Side-chain swaps in a minibinder against YdeS

The target was the HTH-type transcriptional regulator YdeS from Conyzicola.

Target sequence: MARPRNTESDALILAAAAEALLQDGYDGLVVDEIARSVGVAKTTVYRRWPTKNHLVVSVVAGWQGVVDVPNTGDEADDIANDLTTIAGGMCHVLDPAPIRRLVAELAAARMRDDDLGSAVDRLWSDRRAATAAVLERGIAGGALRRDLDPEVVTDELAGAVYYRVLITGGSLDDAYARALVRTVLAGAR

Starting binder sequence: RRRFRELAERLDGADEEELKRLAQEVVEEYKEYYDGSPEGRVIYNILKNLAKVSPKAFKKYFKRRFR

This is the structural model for those sequences.
Amino acid sequence: MARPRNTESDALILAAAAEALLQDGYDGLVVDEIARSVGVAKTTVYRRWPTKNHLVVSVVAGWQGVVDVPNTGDEADDIANDLTTIAGGMCHVLDPAPIRRLVAELAAARMRDDDLGSAVDRLWSDRRAATAAVLERGIAGGALRRDLDPEVVTDELAGAVYYRVLITGGSLDDAYARALVRTVLAGAR
Amino acid sequence: RRRFRELAERLDGADEEELKRLAQEVVEEYKEYYDGSPEGRVIYNILKNLAKVSPKAFKKYFKRRFR
Repeated sequence: MARPRNTESDALILAAAAEALLQDGYDGLVVDEIARSVGVAKTTVYRRWPTKNHLVVSVVAGWQGVVDVPNTGDEADDIANDLTTIAGGMCHVLDPAPIRRLVAELAAARMRDDDLGSAVDRLWSDRRAATAAVLERGIAGGALRRDLDPEVVTDELAGAVYYRVLITGGSLDDAYARALVRTVLAGAR
Repeated sequence: RRRFRELAERLDGADEEELKRLAQEVVEEYKEYYDGSPEGRVIYNILKNLAKVSPKAFKKYFKRRFR
């Protein structure tokens, strides 16, 4: 992965944007104010992030950090625990109100901007890969059916979370993540 | 808290190599400190990224955030 031309300035811009999203939400993220707070021209920001939404995708990517693939073992309970770790992480990332608003804005915006759509797809790819790795481990070890489609199971887990984010507004906590995984795996054994 | 203010002061006195080491130390300490809240996780990821990319940017952000 290529690094930005000025990594210090970019990192400070992303940190300021992340703070603005936490404090003031999506509508409160103002590129001019971010640039001023970091001490750069707004043209410097727009050169790197052509739109506000590109900046927001980069912020969310930074919030996820490195997505580790959990591995507590090969038994059915280990697979369930590892998936619950992944689903719980997704719930924690997506639960804050500013993030939910952001997900809705990005879902709409990507429909009109293929480059943004590719950036959004990359945003979630590590978590999808981690989920797939755990599911494949469960299939290989016999805890899960051999005919299981990991992509469908991943969609069930992520889809239920996004349904709460975009539609119902429901809570995204550890209890939900555990119940969701348990329900999905009942069909996968 | 008071511990993070103390860490900010140590960052002020650090040369470049010491700053790299201290930044990583601070990231690990914050990881154990925060309560698992969504806000805490966002701050942790900001600190972790800054420490990796630029210890100077890390110092600037940390001092501002925890002064």

All structures and binding effects described here were predicted by computation, and none was measured.

The first variant, V42R with N45I, scored below the starting design, which remained the parent sequence for the next swaps. In binder helix 3, Val42 had rested against target Leu22 and Trp63, while Asn45 had touched that tryptophan and hydrogen-bonded to its backbone. The variant could not be placed reliably on the target. Arginine probably suited the nonpolar patch poorly, and an isoleucine side chain cannot form the hydrogen bond.

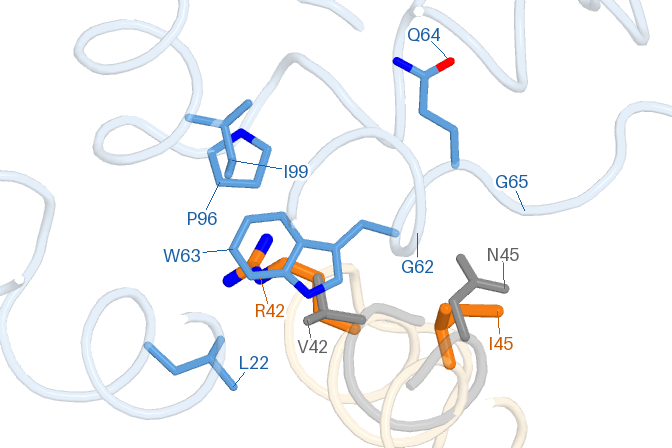
V42R and N45I near target Leu22 and Trp63, with old side chains in gray, new ones in orange and target residues in blue. Here and below, any dashes link polar atoms that lie close in one sampled model; only those that persist from model to model count as bonds in the text.

Combining V53K with A57E gave a poorer predicted binder, which was set aside. Binder Val53 had met target Thr7 and Ala11, and Ala57, in binder helix 4, had met target Leu12. No dependable binding arrangement emerged, perhaps because long, charged side chains fitted badly where small, nonpolar ones had been.

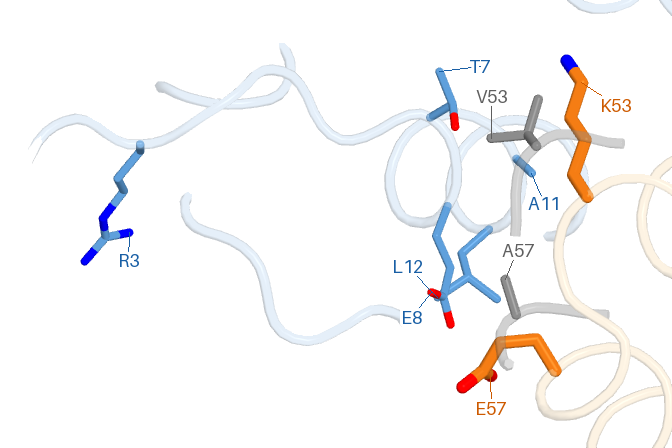
V53K and A57E beside target Thr7, Glu8, Ala11 and Leu12.

With R41K and V53A, predicted binding was about the same, and the parent sequence stayed. Binder Arg41 had only brushed target Trp63 and Val93, whereas the lysine formed a salt bridge with target Asp95 and leaned on Pro96. Binder Ala53, smaller than valine, scarcely reached target Thr7 and Ala11. The gain and the loss may have cancelled.

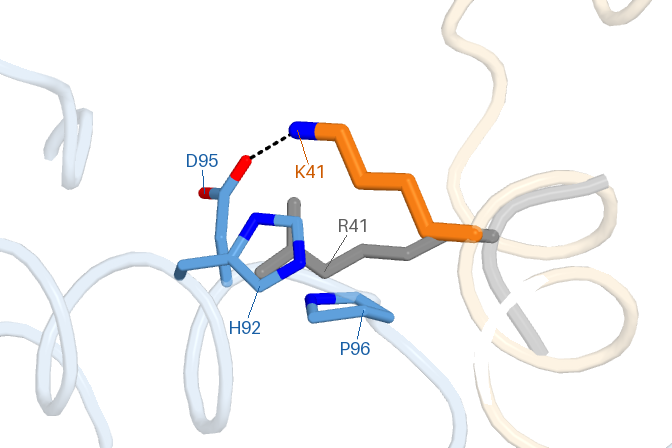
R41K near target His92, Asp95 and Pro96, with the old binder overlaid on the new pose.

The variant carrying D35G and P38D scored above the parent sequence and replaced it. Binder loop position 35 made no lasting target contact before or after. In helix 3, Asp38 kept the proline's contact with target Pro96, added Pro98 and hydrogen-bonded to the backbone of target Ala97. A carboxylate is a good partner for a backbone amide, which may explain the gain, although neither swap was tested alone. Elsewhere, binder Arg41 settled against target Asp95 and Pro96, and binder Asn49 against target Gly62. Binder Asn45 lost its hydrogen bond, and Ser54 its packing against target Glu8.

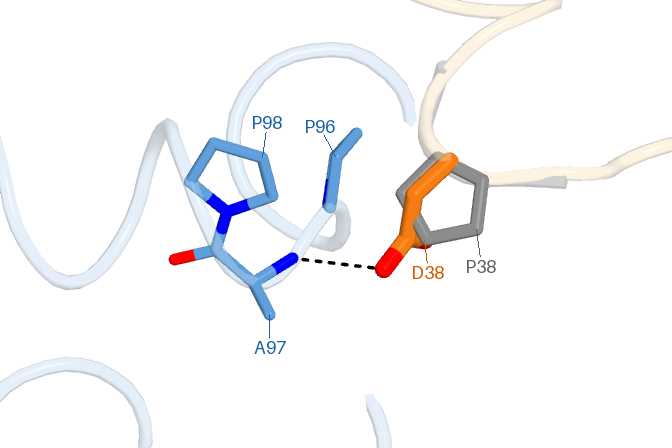
P38D beside target Pro96, Ala97 and Pro98, with the old binder overlaid on the new pose.

Predicted binding was far weaker with Y44P and Y61S, so both were dropped. Binder Tyr61 had lain against target Ala15 and Glu19 and hydrogen-bonded to the latter, while binder Tyr44 had only grazed target His92. The new complex was too uncertain to interpret. Serine lacks the ring and reach of tyrosine, and proline may have distorted helix 3.

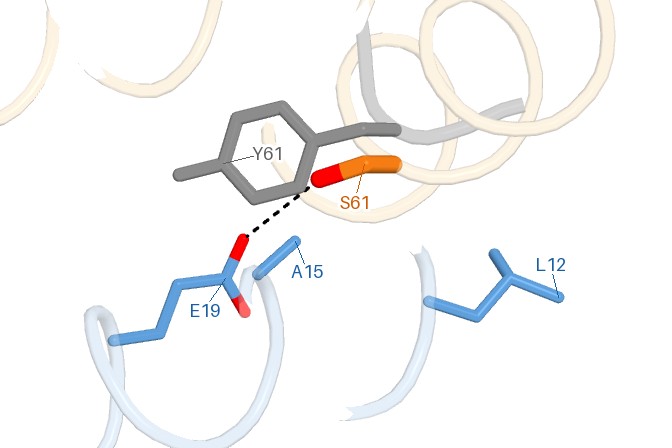
Y61S opposite target Leu12, Ala15 and Glu19.

D38M paired with R65H made a poorer predicted binder and was not kept. Binder Met38 touched target Pro96, Pro98 and Ile99 but lacked the backbone hydrogen bond. Binder His65 offered target Glu19 a hydrogen bond in place of arginine's salt bridge. The binder also shifted: its Arg41 left target Asp95 and bonded to the backbone of His92, its Asn49 left target Gly62, and its Ser54 regained target Glu8. The new contacts apparently did not repay the lost charge pairs.

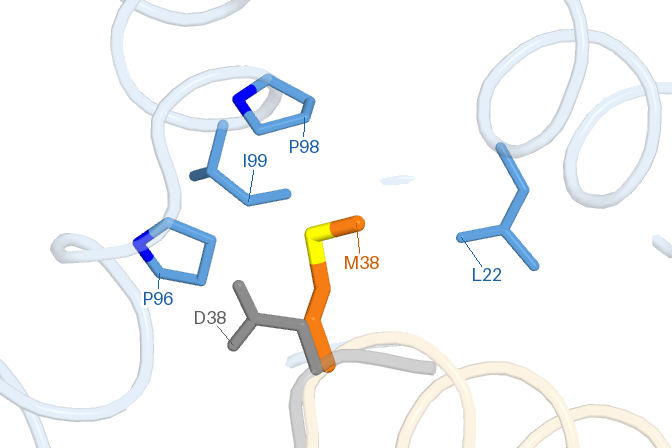
D38M near target Pro96, Pro98 and Ile99, with the old binder overlaid on the new pose.

The swaps N49D and R64F together scored far below the parent sequence and were discarded. Binder Asn49 had sat against target Gly62, and binder Arg64 had made only glancing contact with target Ser37. The variant had no trustworthy placement, but a negative charge close to the glycine's backbone carbonyl could have been unfavorable.

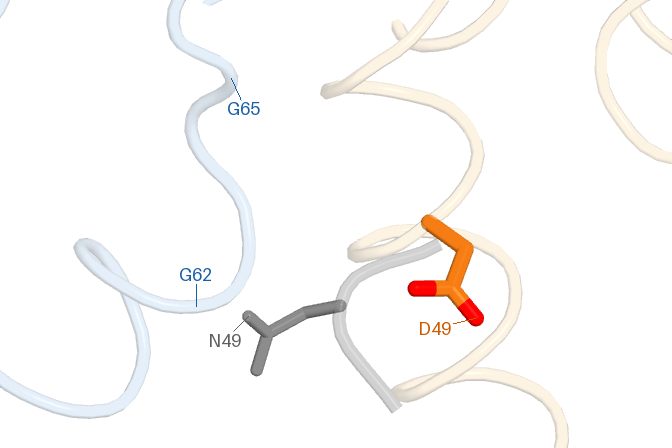
N49D next to target Gly62 and Gly65.

Y61A with R65L gave a far poorer predicted binder, leaving the parent sequence in place. These swaps removed both the hydrogen bond and the salt bridge to target Glu19, along with the ring that had covered target Ala15. No convincing complex was found, consistent with this part of helix 4 serving as an anchor.

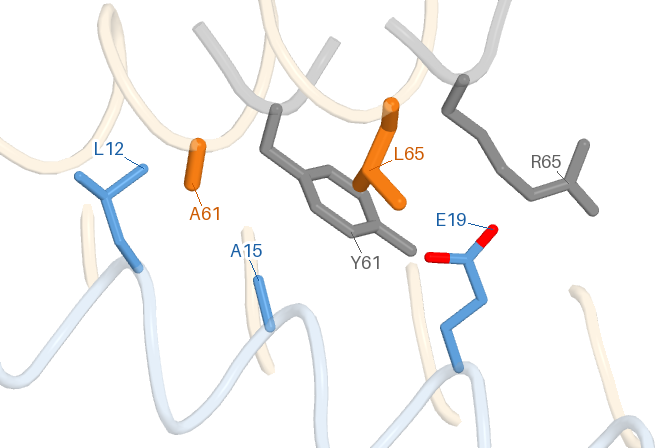
Y61A and R65L facing target Leu12, Ala15 and Glu19.

When L50E was combined with R65N, predicted binding was much weaker and the variant was rejected. Binder Leu50 had covered target Ala11 and Ala15, whose methyl groups offer nothing to offset a buried charge. Neutral Asn65 could not reproduce the binder's salt bridge to target Glu19. Either change might explain why the variant found no clear position on the target.

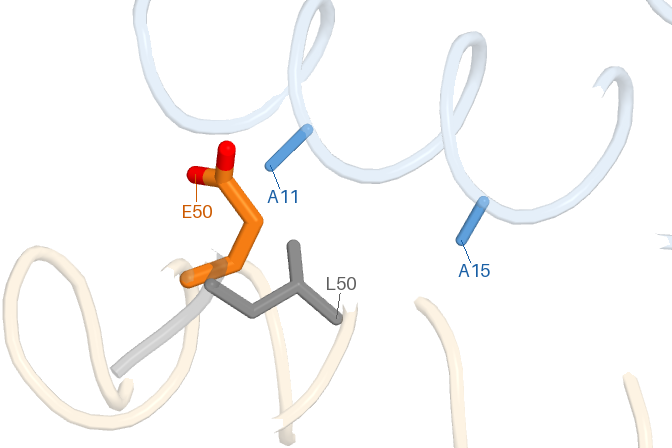
L50E opposite target Ala11 and Ala15.

N45L with K52R scored far above the parent sequence, and both swaps were carried forward. Binder Asn45, already without its hydrogen bond, had simply packed against target Trp63, and leucine kept that contact with a nonpolar surface better matched to the ring. Binder Lys52 had hardly touched target Val66, whereas the arginine hydrogen-bonded to the backbone of target Gly62 and lay against Gly65. Glycines leave the backbone accessible, which plausibly suited the guanidinium group. Binder Asp38 also gained packing against target Ala97. Each swap's share of the improvement was not resolved.

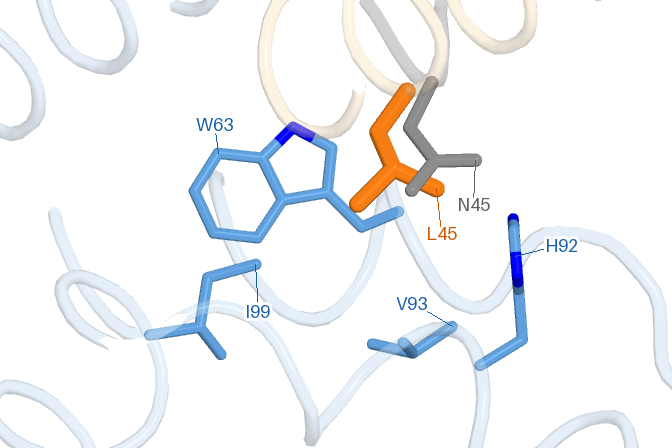
N45L among target Trp63, His92, Val93 and Ile99.

R3Y and R64K left predicted binding essentially unchanged and were not adopted. Position 3, in binder helix 1, had no persistent target contact with either side chain. Binder Lys64 exchanged arginine's marginal contact with target Glu19 for a hydrogen bond to the backbone of target Ser37, with no evident net benefit.

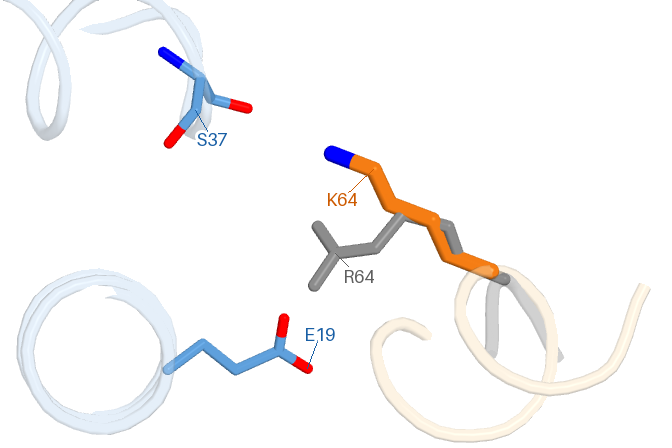
R64K near target Glu19 and Ser37.

The variant with D38S and L45V was a much poorer predicted binder and went no further. Binder Asp38 had contacted target Pro96, Ala97 and Pro98, including the backbone hydrogen bond, and binder Leu45 had met target Trp63. The new contacts could not be established. Both replacements were shorter and may have fallen short of their partners, and valine also favors helices less than leucine does.

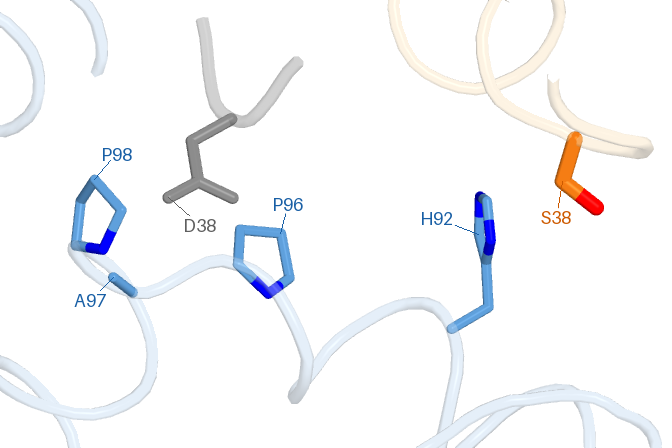
D38S near target Pro96, Ala97 and Pro98, with the variant overlaid on the earlier design's pose.

Together, E39L and Y44N scored far below the parent sequence, which was retained. Binder Glu39 had rested on target Leu22, and binder Tyr44 by now lay against target His92. The variant's placement was uncertain. Losing the aromatic ring may have been costly, while the old contacts did not explain why leucine would be unwelcome beside another leucine.

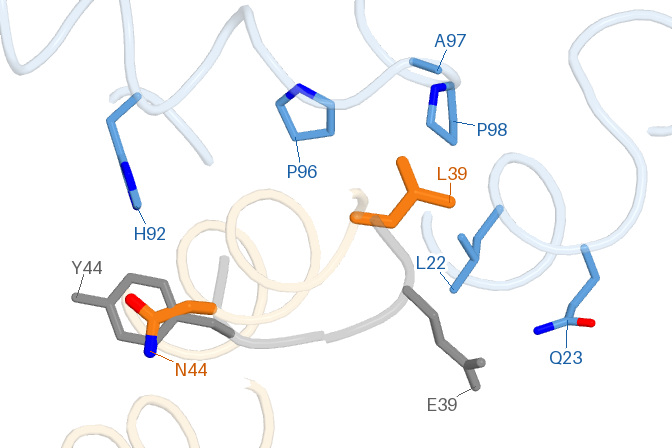
E39L and Y44N near target Leu22, Gln23 and His92, with the variant overlaid on the earlier design's pose.

E16I and S54L made predicted binding far weaker, and neither was kept. Glu16, in binder helix 2, had held no stable target contact, and Ser54, in a binder loop, had only skimmed target Thr7, Glu8 and Ala11. Such light contacts explained little, and no reliable complex was obtained. Leucine may have crowded the target or disturbed the turn between helices 3 and 4.

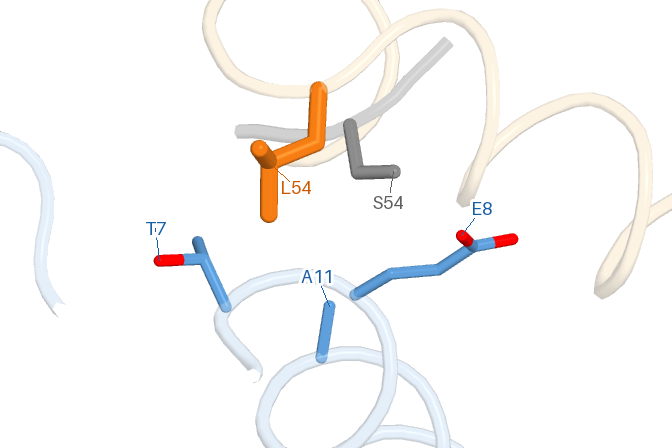
S54L beside target Thr7, Glu8 and Ala11.

Pairing D38E with A57L produced a far poorer predicted binder, so the parent sequence stood. Binder Asp38 had hydrogen-bonded to target Ala97, and binder Ala57 had fitted against target Glu8 and Leu12. Although the variant could not be positioned with confidence, size was a plausible cause. Glutamate's extra methylene could have misplaced the carboxylate, and leucine could have pushed helix 4 away from the target.

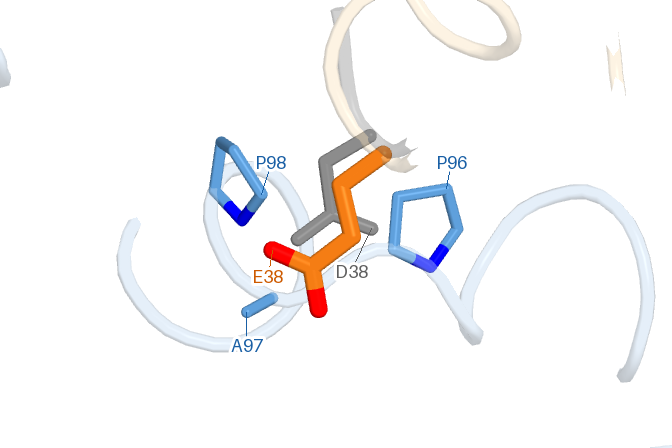
D38E beside target Pro96, Ala97 and Pro98.

With R1S and V27A, predicted binding was stronger, and the variant became the parent sequence. Neither binder position, at the amino terminus and in helix 2, made steady target contact before or after. Binder Lys48 gained a contact with target Val66, so a small adjustment of the fold was possible, but the contacts gave no direct explanation.

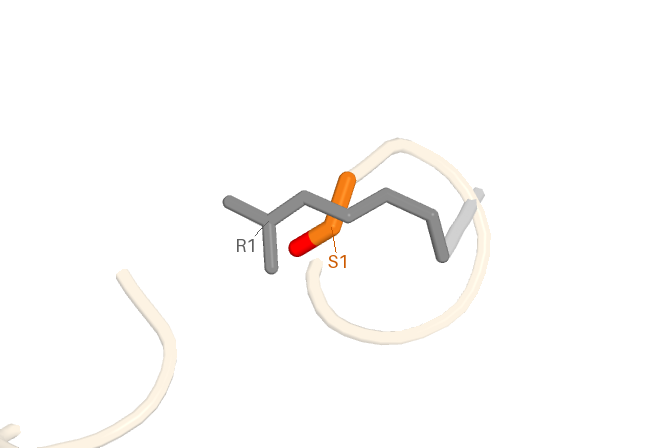
R1S, with no target residue close enough to be drawn.

This variant was the best overall. It carried R1S, V27A, D35G, P38D, N45L and K52R, scored far above the starting design and had a confidently predicted interface.

Final binder sequence: SRRFRELAERLDGADEEELKRLAQEVAEEYKEYYGGSDEGRVIYLILKNLARVSPKAFKKYFKRRFR

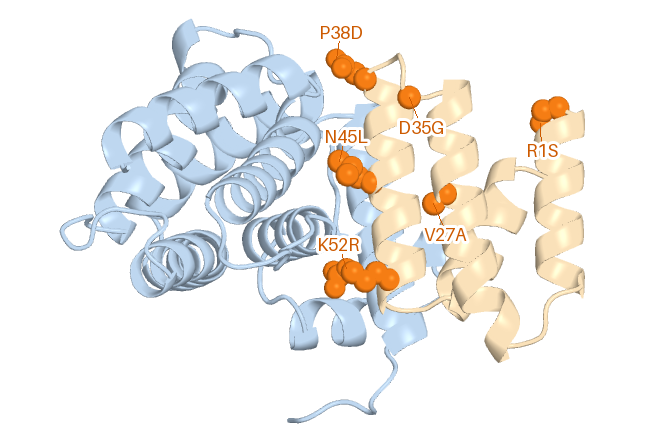
The final complex, with the target in pale blue, the binder in pale orange and side chains that differ from the start as orange spheres.

The predictions favored a binder that met YdeS through helices 3 and 4 with a nonpolar center. Binder Val42 and Ile43 covered target Leu22, binder Leu45 met target Trp63 and Val93, and binder Ile46 and Leu50 lay along target Ala11, Ala15 and Ala18. Around this center they favored polar side chains with specific partners: aspartate at binder position 38 for the backbone of target Ala97, arginine at 52 for the backbone of target Gly62, and tyrosine at 61 with arginine at 65 for target Glu19. Positive side chains at binder positions 41 and 60 paired with target Asp95 and Glu8, respectively.

Because the swaps came in pairs, the cautions for single positions were inferences. The predictions argued against adding charge at binder positions 42, 49 or 50, enlarging Ser54 or Ala57, replacing Asp38 or Tyr44, shortening Leu45, and depriving target Glu19 of its partners.